# A nanobody against a bacterial SDR family oxidoreductase

The binder, a nanobody, covers a mostly helical surface of a bacterial SDR family oxidoreductase, where charged side chains mingle with small nonpolar and aromatic ones. All structures and outcomes here come from computer prediction, and none is measured.

Target sequence: MKNNKTALITGCTSGIGKALSVKFAQEGYNLILVARNEDKLKELSNHLSQAFHIKSVFIAYALEKPEAAEYVFRRVQELDLKIAVLVNNAGFNEFGSFIKTSREKEHDMMHLHMFFVTDMMKLFLPSMLDNKQGKILNIGSTGSYISCPYDAVYAATKSYILSVSKGINAELKGTGVTITTLCPGSTKTEFAAKAGMEDTLLFKLFVMSPERVADIAYKALMKRKTAVVAGIYNKILVMSSYILPNRFVDYISKVMLGNQR

Starting nanobody: EVQLVESGGGLVQAGGSLRLSCVASGIESFLDSAAWYRQPPGNERDWVATIRRNSIVYADSVKGRFTVSRDNAKNTLYLQMNSLEPEDTATYYCWDLDDDIWGQGTLVTVSS

Modelled complex:
Amino acid sequence: MKNNKTALITGCTSGIGKALSVKFAQEGYNLILVARNEDKLKELSNHLSQAFHIKSVFIAYALEKPEAAEYVFRRVQELDLKIAVLVNNAGFNEFGSFIKTSREKEHDMMHLHMFFVTDMMKLFLPSMLDNKQGKILNIGSTGSYISCPYDAVYAATKSYILSVSKGINAELKGTGVTITTLCPGSTKTEFAAKAGMEDTLLFKLFVMSPERVADIAYKALMKRKTAVVAGIYNKILVMSSYILPNRFVDYISKVMLGNQR
Amino acid sequence: EVQLVESGGGLVQAGGSLRLSCVASGIESFLDSAAWYRQPPGNERDWVATIRRNSIVYADSVKGRFTVSRDNAKNTLYLQMNSLEPEDTATYYCWDLDDDIWGQGTLVTVSS
């Protein structure tokens, strides 16, 4: 075990969250793995403990439930561990034409991306502040910056994450605690496949492996950056959205995402 | 959809060498995080090695004898096994952690 630091990672059994779990284990962090699928949690936890010689525990819970953040917080207190890093990655997408997407799933997505993430920061920040040490990584999206036809509610929740993260991070200046928002574009994840985005032009042009996203996120977090867009093509896309007419940006987004009706 | 196909298993005398291959199919496969496991006859599956990006870690029992490599152009993970011992007899599996997929396994038998 290379250090005594612990990272708590939500949404850790697939996609970017799983890649971050492997990255933090490789860097010698002990882990608290949080997701809903207990069998996948056990499998990942055992592997990372073995391969990287770190301590790993898991918490199986449905994070869209209103009490989820408090449940996780109490379980961490019972473990008597101080977390050095909180990774808020749990999420999903309800992709499609707005009039066809499920209201119920959109409400669940809003609970998970906005309420749960806000509550996790609210609950874990006091102890980090008392310690004068801590790092929070929030997973945003390029949709935090640009309009996303067929993805409007998802993009709005990711805009919330970016905005709230920047605001809180500014309050934390000089405390030894930072919040970094990592904004990936199209990555190959179970999340993107479940939302049916695999066949979109955007997916085919800008796909980046979850492990590469995890490297960028880790580096940005350790450098205590406020916000980072992962990947050069995604940076260009975001930068161009500030220059080009909204009409053009919306058209390109629609074309790039428009495999969905 | 990603599928994994292992190959290269077979019968070899103690002290010999084998090279196993694990080919990942699928346009979007990256094989950036993957592992080798083995299951000896009548025993549970044991961890052999893990690759993440360009970093590789090995189980103590195979360190110095086994080498993992990856050919990104072919989406292929390799396990070079040298100085094989009868205790290395097992079915060898690859696990693509990125896509959470296991291969079907390839049998390696090391005779004394």

Residues are numbered sequentially along each chain, without an antibody numbering scheme. Each mutant is made from, and compared with, the best design so far, called the reference.

## 1. L97I/D98G

In the binder's CDR3, Leu97 makes a backbone hydrogen bond to target Lys18, and Asp98 lies near target Glu211. Briefly, what does L97I/D98G do to binding?

It improves predicted binding, and this mutant becomes the reference. Ile97 keeps the hydrogen bond and adds packing on target His47, while Gly98 removes a negative charge beside Glu211. Either change may help, and together they apparently outweigh the loss of binder Asp100's salt bridge to Lys18.

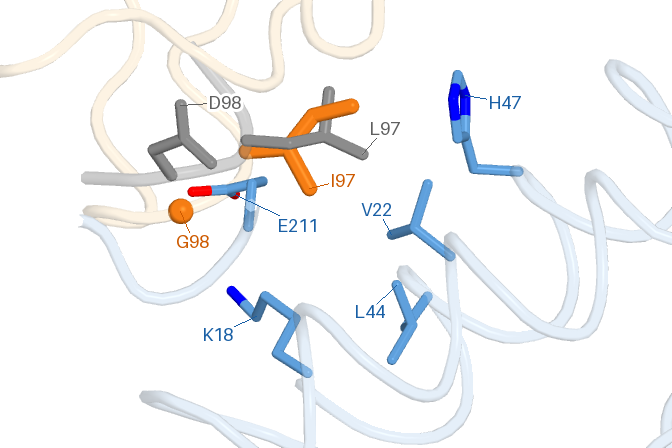
L97I/D98G near target Lys18, His47 and Glu211, with old side chains gray, new ones orange and target residues blue. Throughout, dashed lines are the polar contacts of just the one model drawn; the text follows the consensus of the predictions, so the two can differ.

## 2. W95Y

Binder Trp95, in CDR3, rests against target Glu43 and His47. Does W95Y improve binding?

No, predicted binding is far worse, and the mutant cannot be placed reliably on the target. Tyrosine's smaller ring probably fails to replace the broad face of tryptophan.

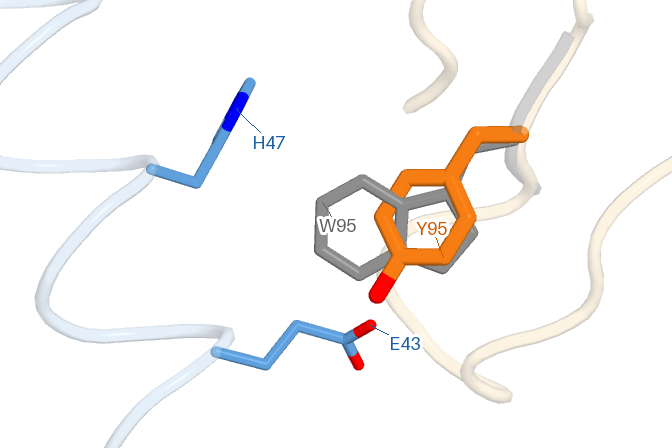
W95Y, overlaid on the earlier pose, beside target Glu43 and His47.

## 3. R52F

Binder Arg52, in CDR2, packs on target Val22 and Lys23, hydrogen-bonds to Gln26 and the Glu211 backbone, and forms a salt bridge with Asp215. True or false: R52F weakens binding?

False, it is predicted to bind better and becomes the reference. Phe52 lies against target Ala19, Val22, Lys23 and Glu211. Covering their nonpolar parts and removing a positive charge beside Lys23 likely repays the lost polar bonds.

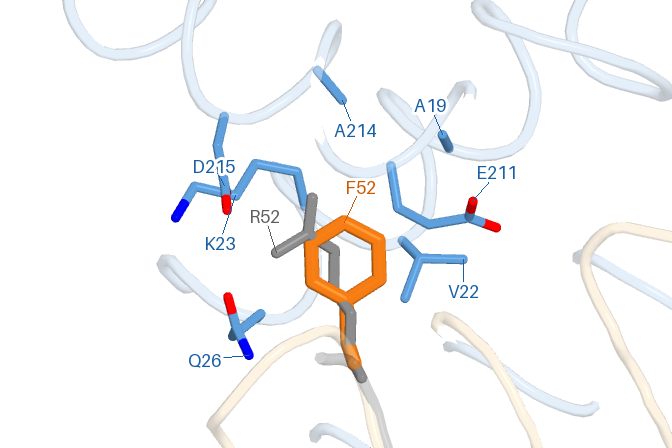
R52F among target Ala19, Val22, Lys23, Glu211 and Asp215.

## 4. E28I/F52W

Binder Glu28, in CDR1, touches target Phe203, and binder Phe52 covers the patch around target Val22. What is the effect of E28I/F52W?

It impairs predicted binding. Yet Ile28 adds target Lys188 and Ala192 to its contacts, and Trp52 adds Ala214 and a hydrogen bond to Gln26. These gains do not explain the decline, and neither mutation can be singled out.

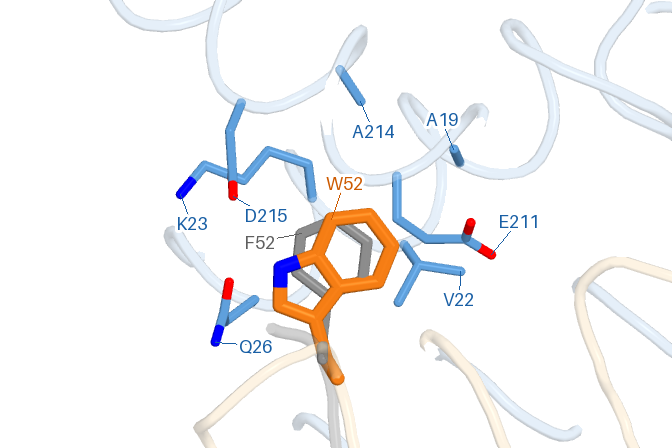
F52W among target Ala19, Val22, Lys23, Gln26 and Ala214.

## 5. T50A/R53G

In CDR2, binder Thr50 hydrogen-bonds to target His47, while binder Arg53 packs on target Glu211 and Arg212 and pairs with Asp215. Does T50A/R53G strengthen binding?

No, the prediction is far worse, with no dependable binding position. Both side chains shrink and lose their polar groups, and glycine may loosen the loop. Their shares in the loss are unknown.

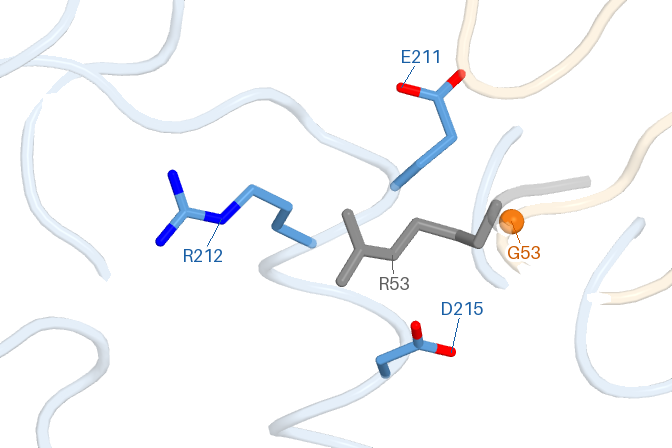
R53G, overlaid on the earlier pose, near target Glu211, Arg212 and Asp215.

## 6. G26S/R53Y

Binder Gly26, in CDR1, has no steady contact, whereas Arg53 forms its salt bridge with target Asp215. True or false: G26S/R53Y binds less well than the reference?

True, and the predicted loss is large. Ser26 only grazes target Asp199, and Tyr53 retains just Arg212. The ring may fit poorly along Glu211 and Asp215, though the pair does not isolate it.

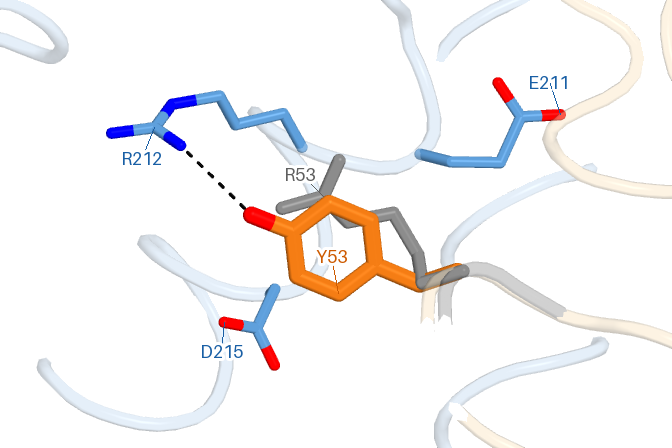
R53Y beside target Glu211, Arg212 and Asp215.

## 7. S55Y

Binder Ser55, in CDR2, hydrogen-bonds to target Gln26. In short, how does S55Y affect binding?

It has essentially no predicted effect, so the reference stays. Tyr55 packs on Gln26 and the target's own Phe52, which perhaps compensates for the missing hydrogen bond.

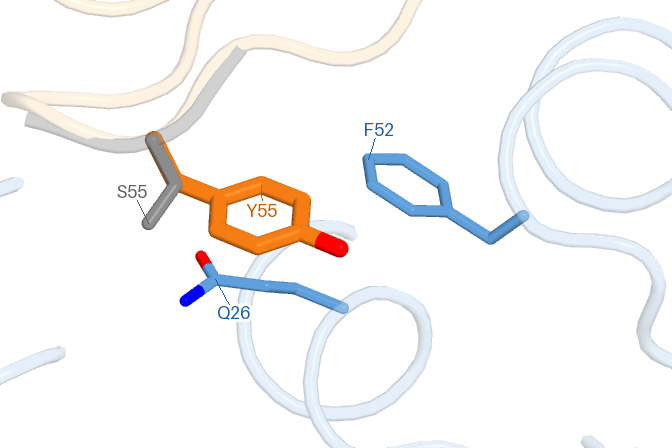
S55Y beside target Gln26 and Phe52.

## 8. I27N/T50Q

Binder Ile27, in CDR1, makes no lasting contact, while Thr50 packs on and hydrogen-bonds to target His47. Does I27N/T50Q improve binding?

No, it makes predicted binding worse. Asn27 also stays clear of the target, and binder Gln50 keeps the His47 contacts while reaching target Phe52. The contacts offer no clear cause, although glutamine could crowd the site or asparagine could alter CDR1.

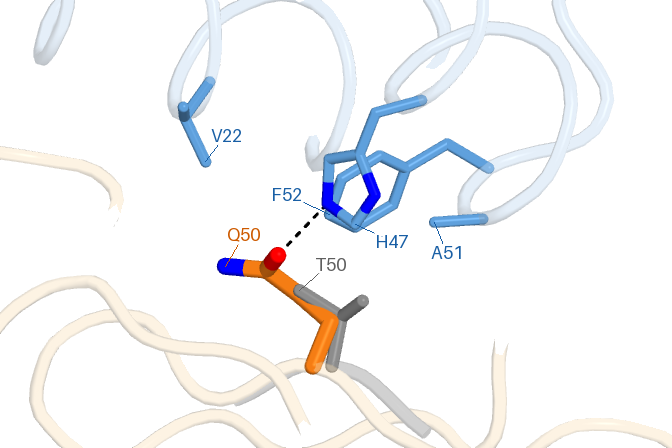
T50Q near target Val22, His47, Ala51 and Phe52.

## 9. F30V/S55G

Binder Phe30, in CDR1, lies on target Lys188, Phe203 and Ser209, and binder Ser55 bonds to target Gln26. True or false: F30V/S55G weakens binding?

True, it is predicted to fare far worse, and no convincing complex emerges. Branched valine might distort CDR1, or glycine might make CDR2 too flexible, but this pair cannot tell them apart.

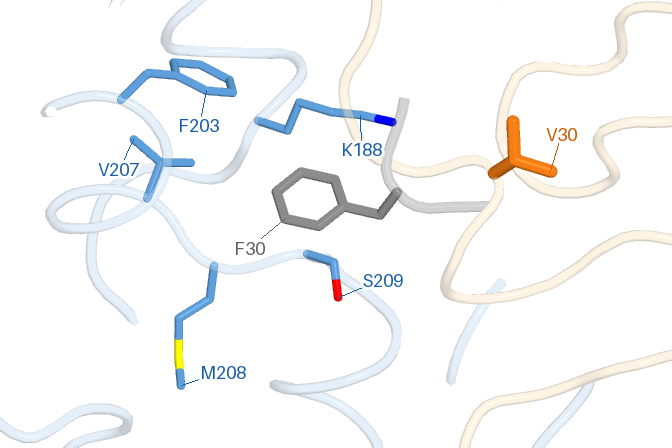
F30V, overlaid on the earlier pose, near target Lys188, Phe203 and Ser209.

## 10. F30Q

The reference still has Phe30 against target Lys188, Phe203 and Ser209. Briefly, what does F30Q do?

Predicted binding is about the same, although Gln30 holds no steady contact. The ring's packing seems dispensable, so its loss alone is unlikely to explain mutant 9.

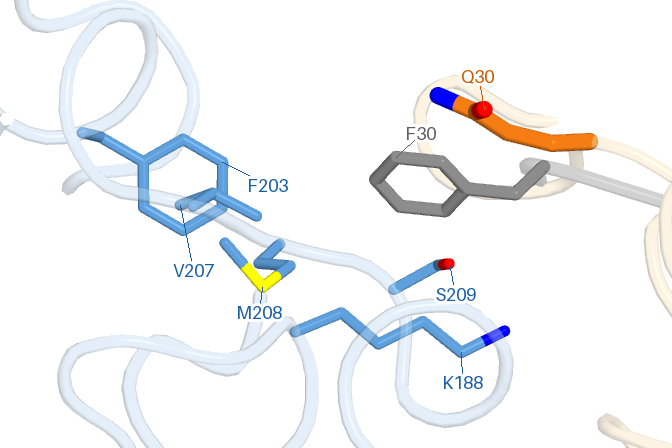
F30Q near target Lys188, Phe203 and Ser209.

## 11. F30S/R53L

Binder Phe30 touches the region around target Ser209, and binder Arg53 spans target Glu211, Arg212 and Asp215. Does F30S/R53L improve binding?

No, it is roughly neutral in the prediction. Ser30 makes only glancing contact, while Leu53 packs on all three of arginine's partners. Losing the salt bridge may be offset by relieving repulsion from Arg212.

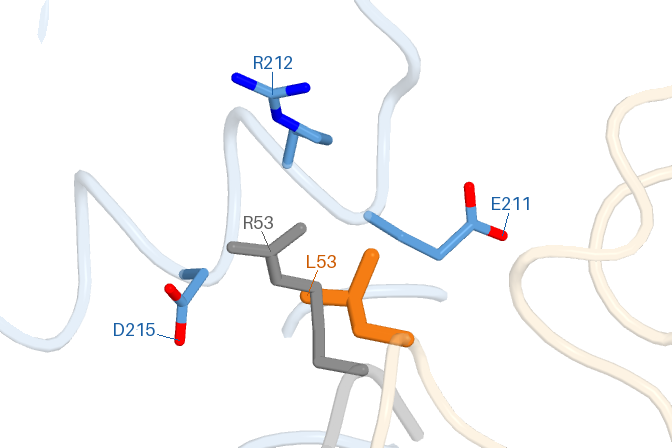
R53L beside target Glu211, Arg212 and Asp215.

## 12. F52H/G98L

Binder Phe52 packs on target Ala19, Val22, Lys23 and Glu211, and binder Gly98 just brushes target Lys18 and Glu211. True or false: F52H/G98L falls short of the reference?

True, predicted binding drops sharply. His52 keeps only Val22 and Glu211, while Leu98 presses against target Lys18, Ala19, Pro210 and Glu211. A smaller, more polar ring may cover the patch poorly, leucine may crowd it, or both.

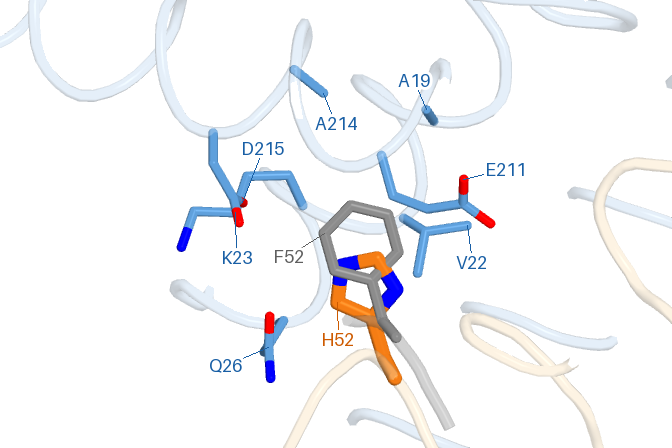
F52H near target Ala19, Val22, Lys23 and Glu211.

## 13. F52Y

Binder Phe52 meets target Ala19, Val22, Lys23 and Glu211 through packing alone. What does F52Y do to binding?

It leaves predicted binding about level. Tyr52 loses Ala19 but reaches target Gln26 and hydrogen-bonds to Asp215 and the Glu211 backbone. The new bonds may merely repay the cost of taking a hydroxyl out of water.

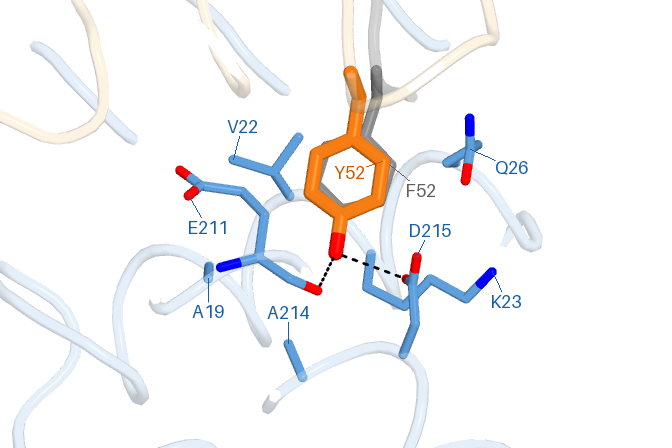
F52Y among target Val22, Lys23, Gln26, Glu211 and Asp215.

## 14. F30N/R53L

Binder Phe30 packs on target Lys188, Phe203 and Ser209, while binder Arg53 pairs with target Asp215. Does F30N/R53L strengthen binding?

No, the predicted effect is about neutral. Asn30 scarcely meets the target, and Leu53 again lies along Glu211, Arg212 and Asp215. As in mutant 11, packing at position 53 seems sufficient without a charge.

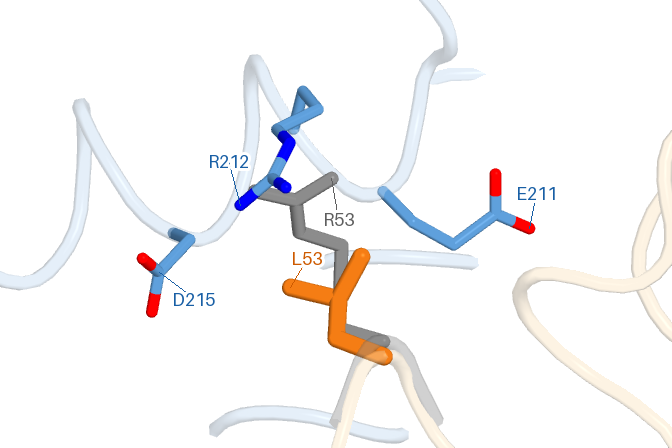
R53L against target Glu211, Arg212 and Asp215.

## 15. A35E

Binder Ala35, at the end of CDR1, lightly touches target His47. True or false: A35E weakens binding?

True, the prediction is far worse and yields no trustworthy placement. Binder Tyr37, Thr50, Trp95 and Ile97 already surround His47, probably leaving little room for a longer, charged side chain.

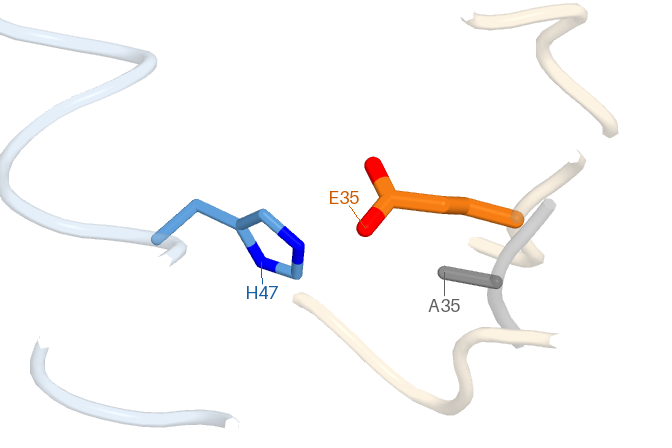
A35E, overlaid on the earlier pose, beside target His47.

## 16. G26V

Binder Gly26 has no regular partner on the target. Briefly, how does G26V affect binding?

It makes no real predicted difference. Val26 also stays off the target, and the loop apparently accepts the extra bulk.

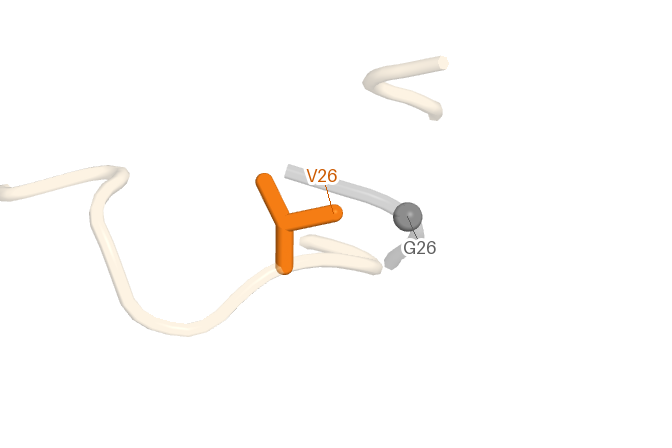
G26V, with no target residue close enough to be drawn.

## 17. G26D

Binder Gly26 again starts without a steady contact. Does G26D improve binding?

No, it is predicted to be roughly neutral, and Asp26 finds no lasting partner. This position's tolerance suggests that R53Y drives the loss in mutant 6, though G26S is never tested alone.

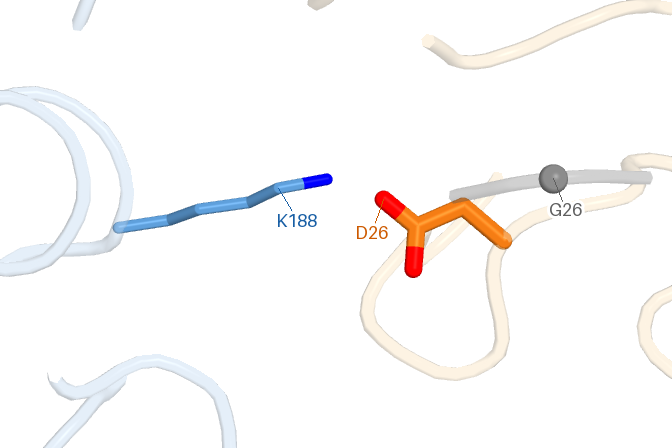
G26D near target Lys188, with the old binder overlaid on the new pose.

## What the target wants from a binder

The best design is mutant 3, carrying R52F/L97I/D98G. It has a confidently modelled interface and is predicted to bind far better than the starting nanobody.

Final nanobody: EVQLVESGGGLVQAGGSLRLSCVASGIESFLDSAAWYRQPPGNERDWVATIFRNSIVYADSVKGRFTVSRDNAKNTLYLQMNSLEPEDTATYYCWDIGDDIWGQGTLVTVSS

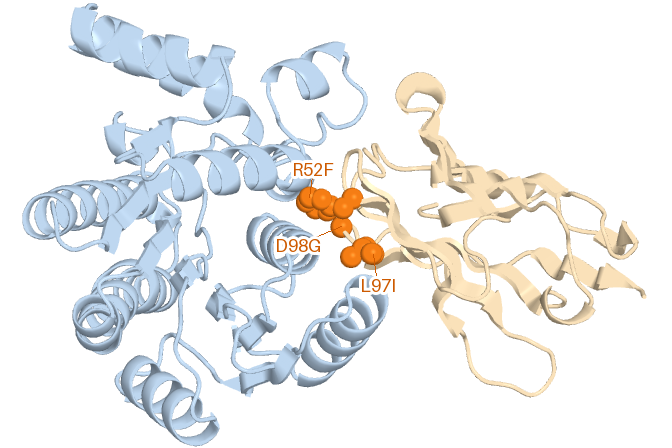
The final complex, with the target pale blue, the binder pale orange and the changed side chains as orange spheres.

The predictions favor a snug fit around target His47. Keep tryptophan at binder position 95 and small alanine at 35, avoiding tyrosine and glutamate there, respectively. Tyr37 and Thr50 supply hydrogen bonds, and both pairs that replace Thr50 fare worse. In CDR3, Ile97 with Gly98 is favored as a pair, packing on Lys18 and His47 without an acid at 98 beside Glu211.

On the patch around target Val22 and Lys23, the predictions favor phenylalanine at binder position 52, with tyrosine about equal. Position 53 appears to need an aliphatic stretch, from arginine or leucine, along target Glu211, Arg212 and Asp215. Tryptophan or histidine at 52, glycine or tyrosine at 53, leucine at 98 and the F30V/S55G combination warrant caution, though each is seen only as part of a double mutant.

Binder position 26 tolerates valine or aspartate, 30 accepts polar residues, and 55 accepts tyrosine, all without predicted gain.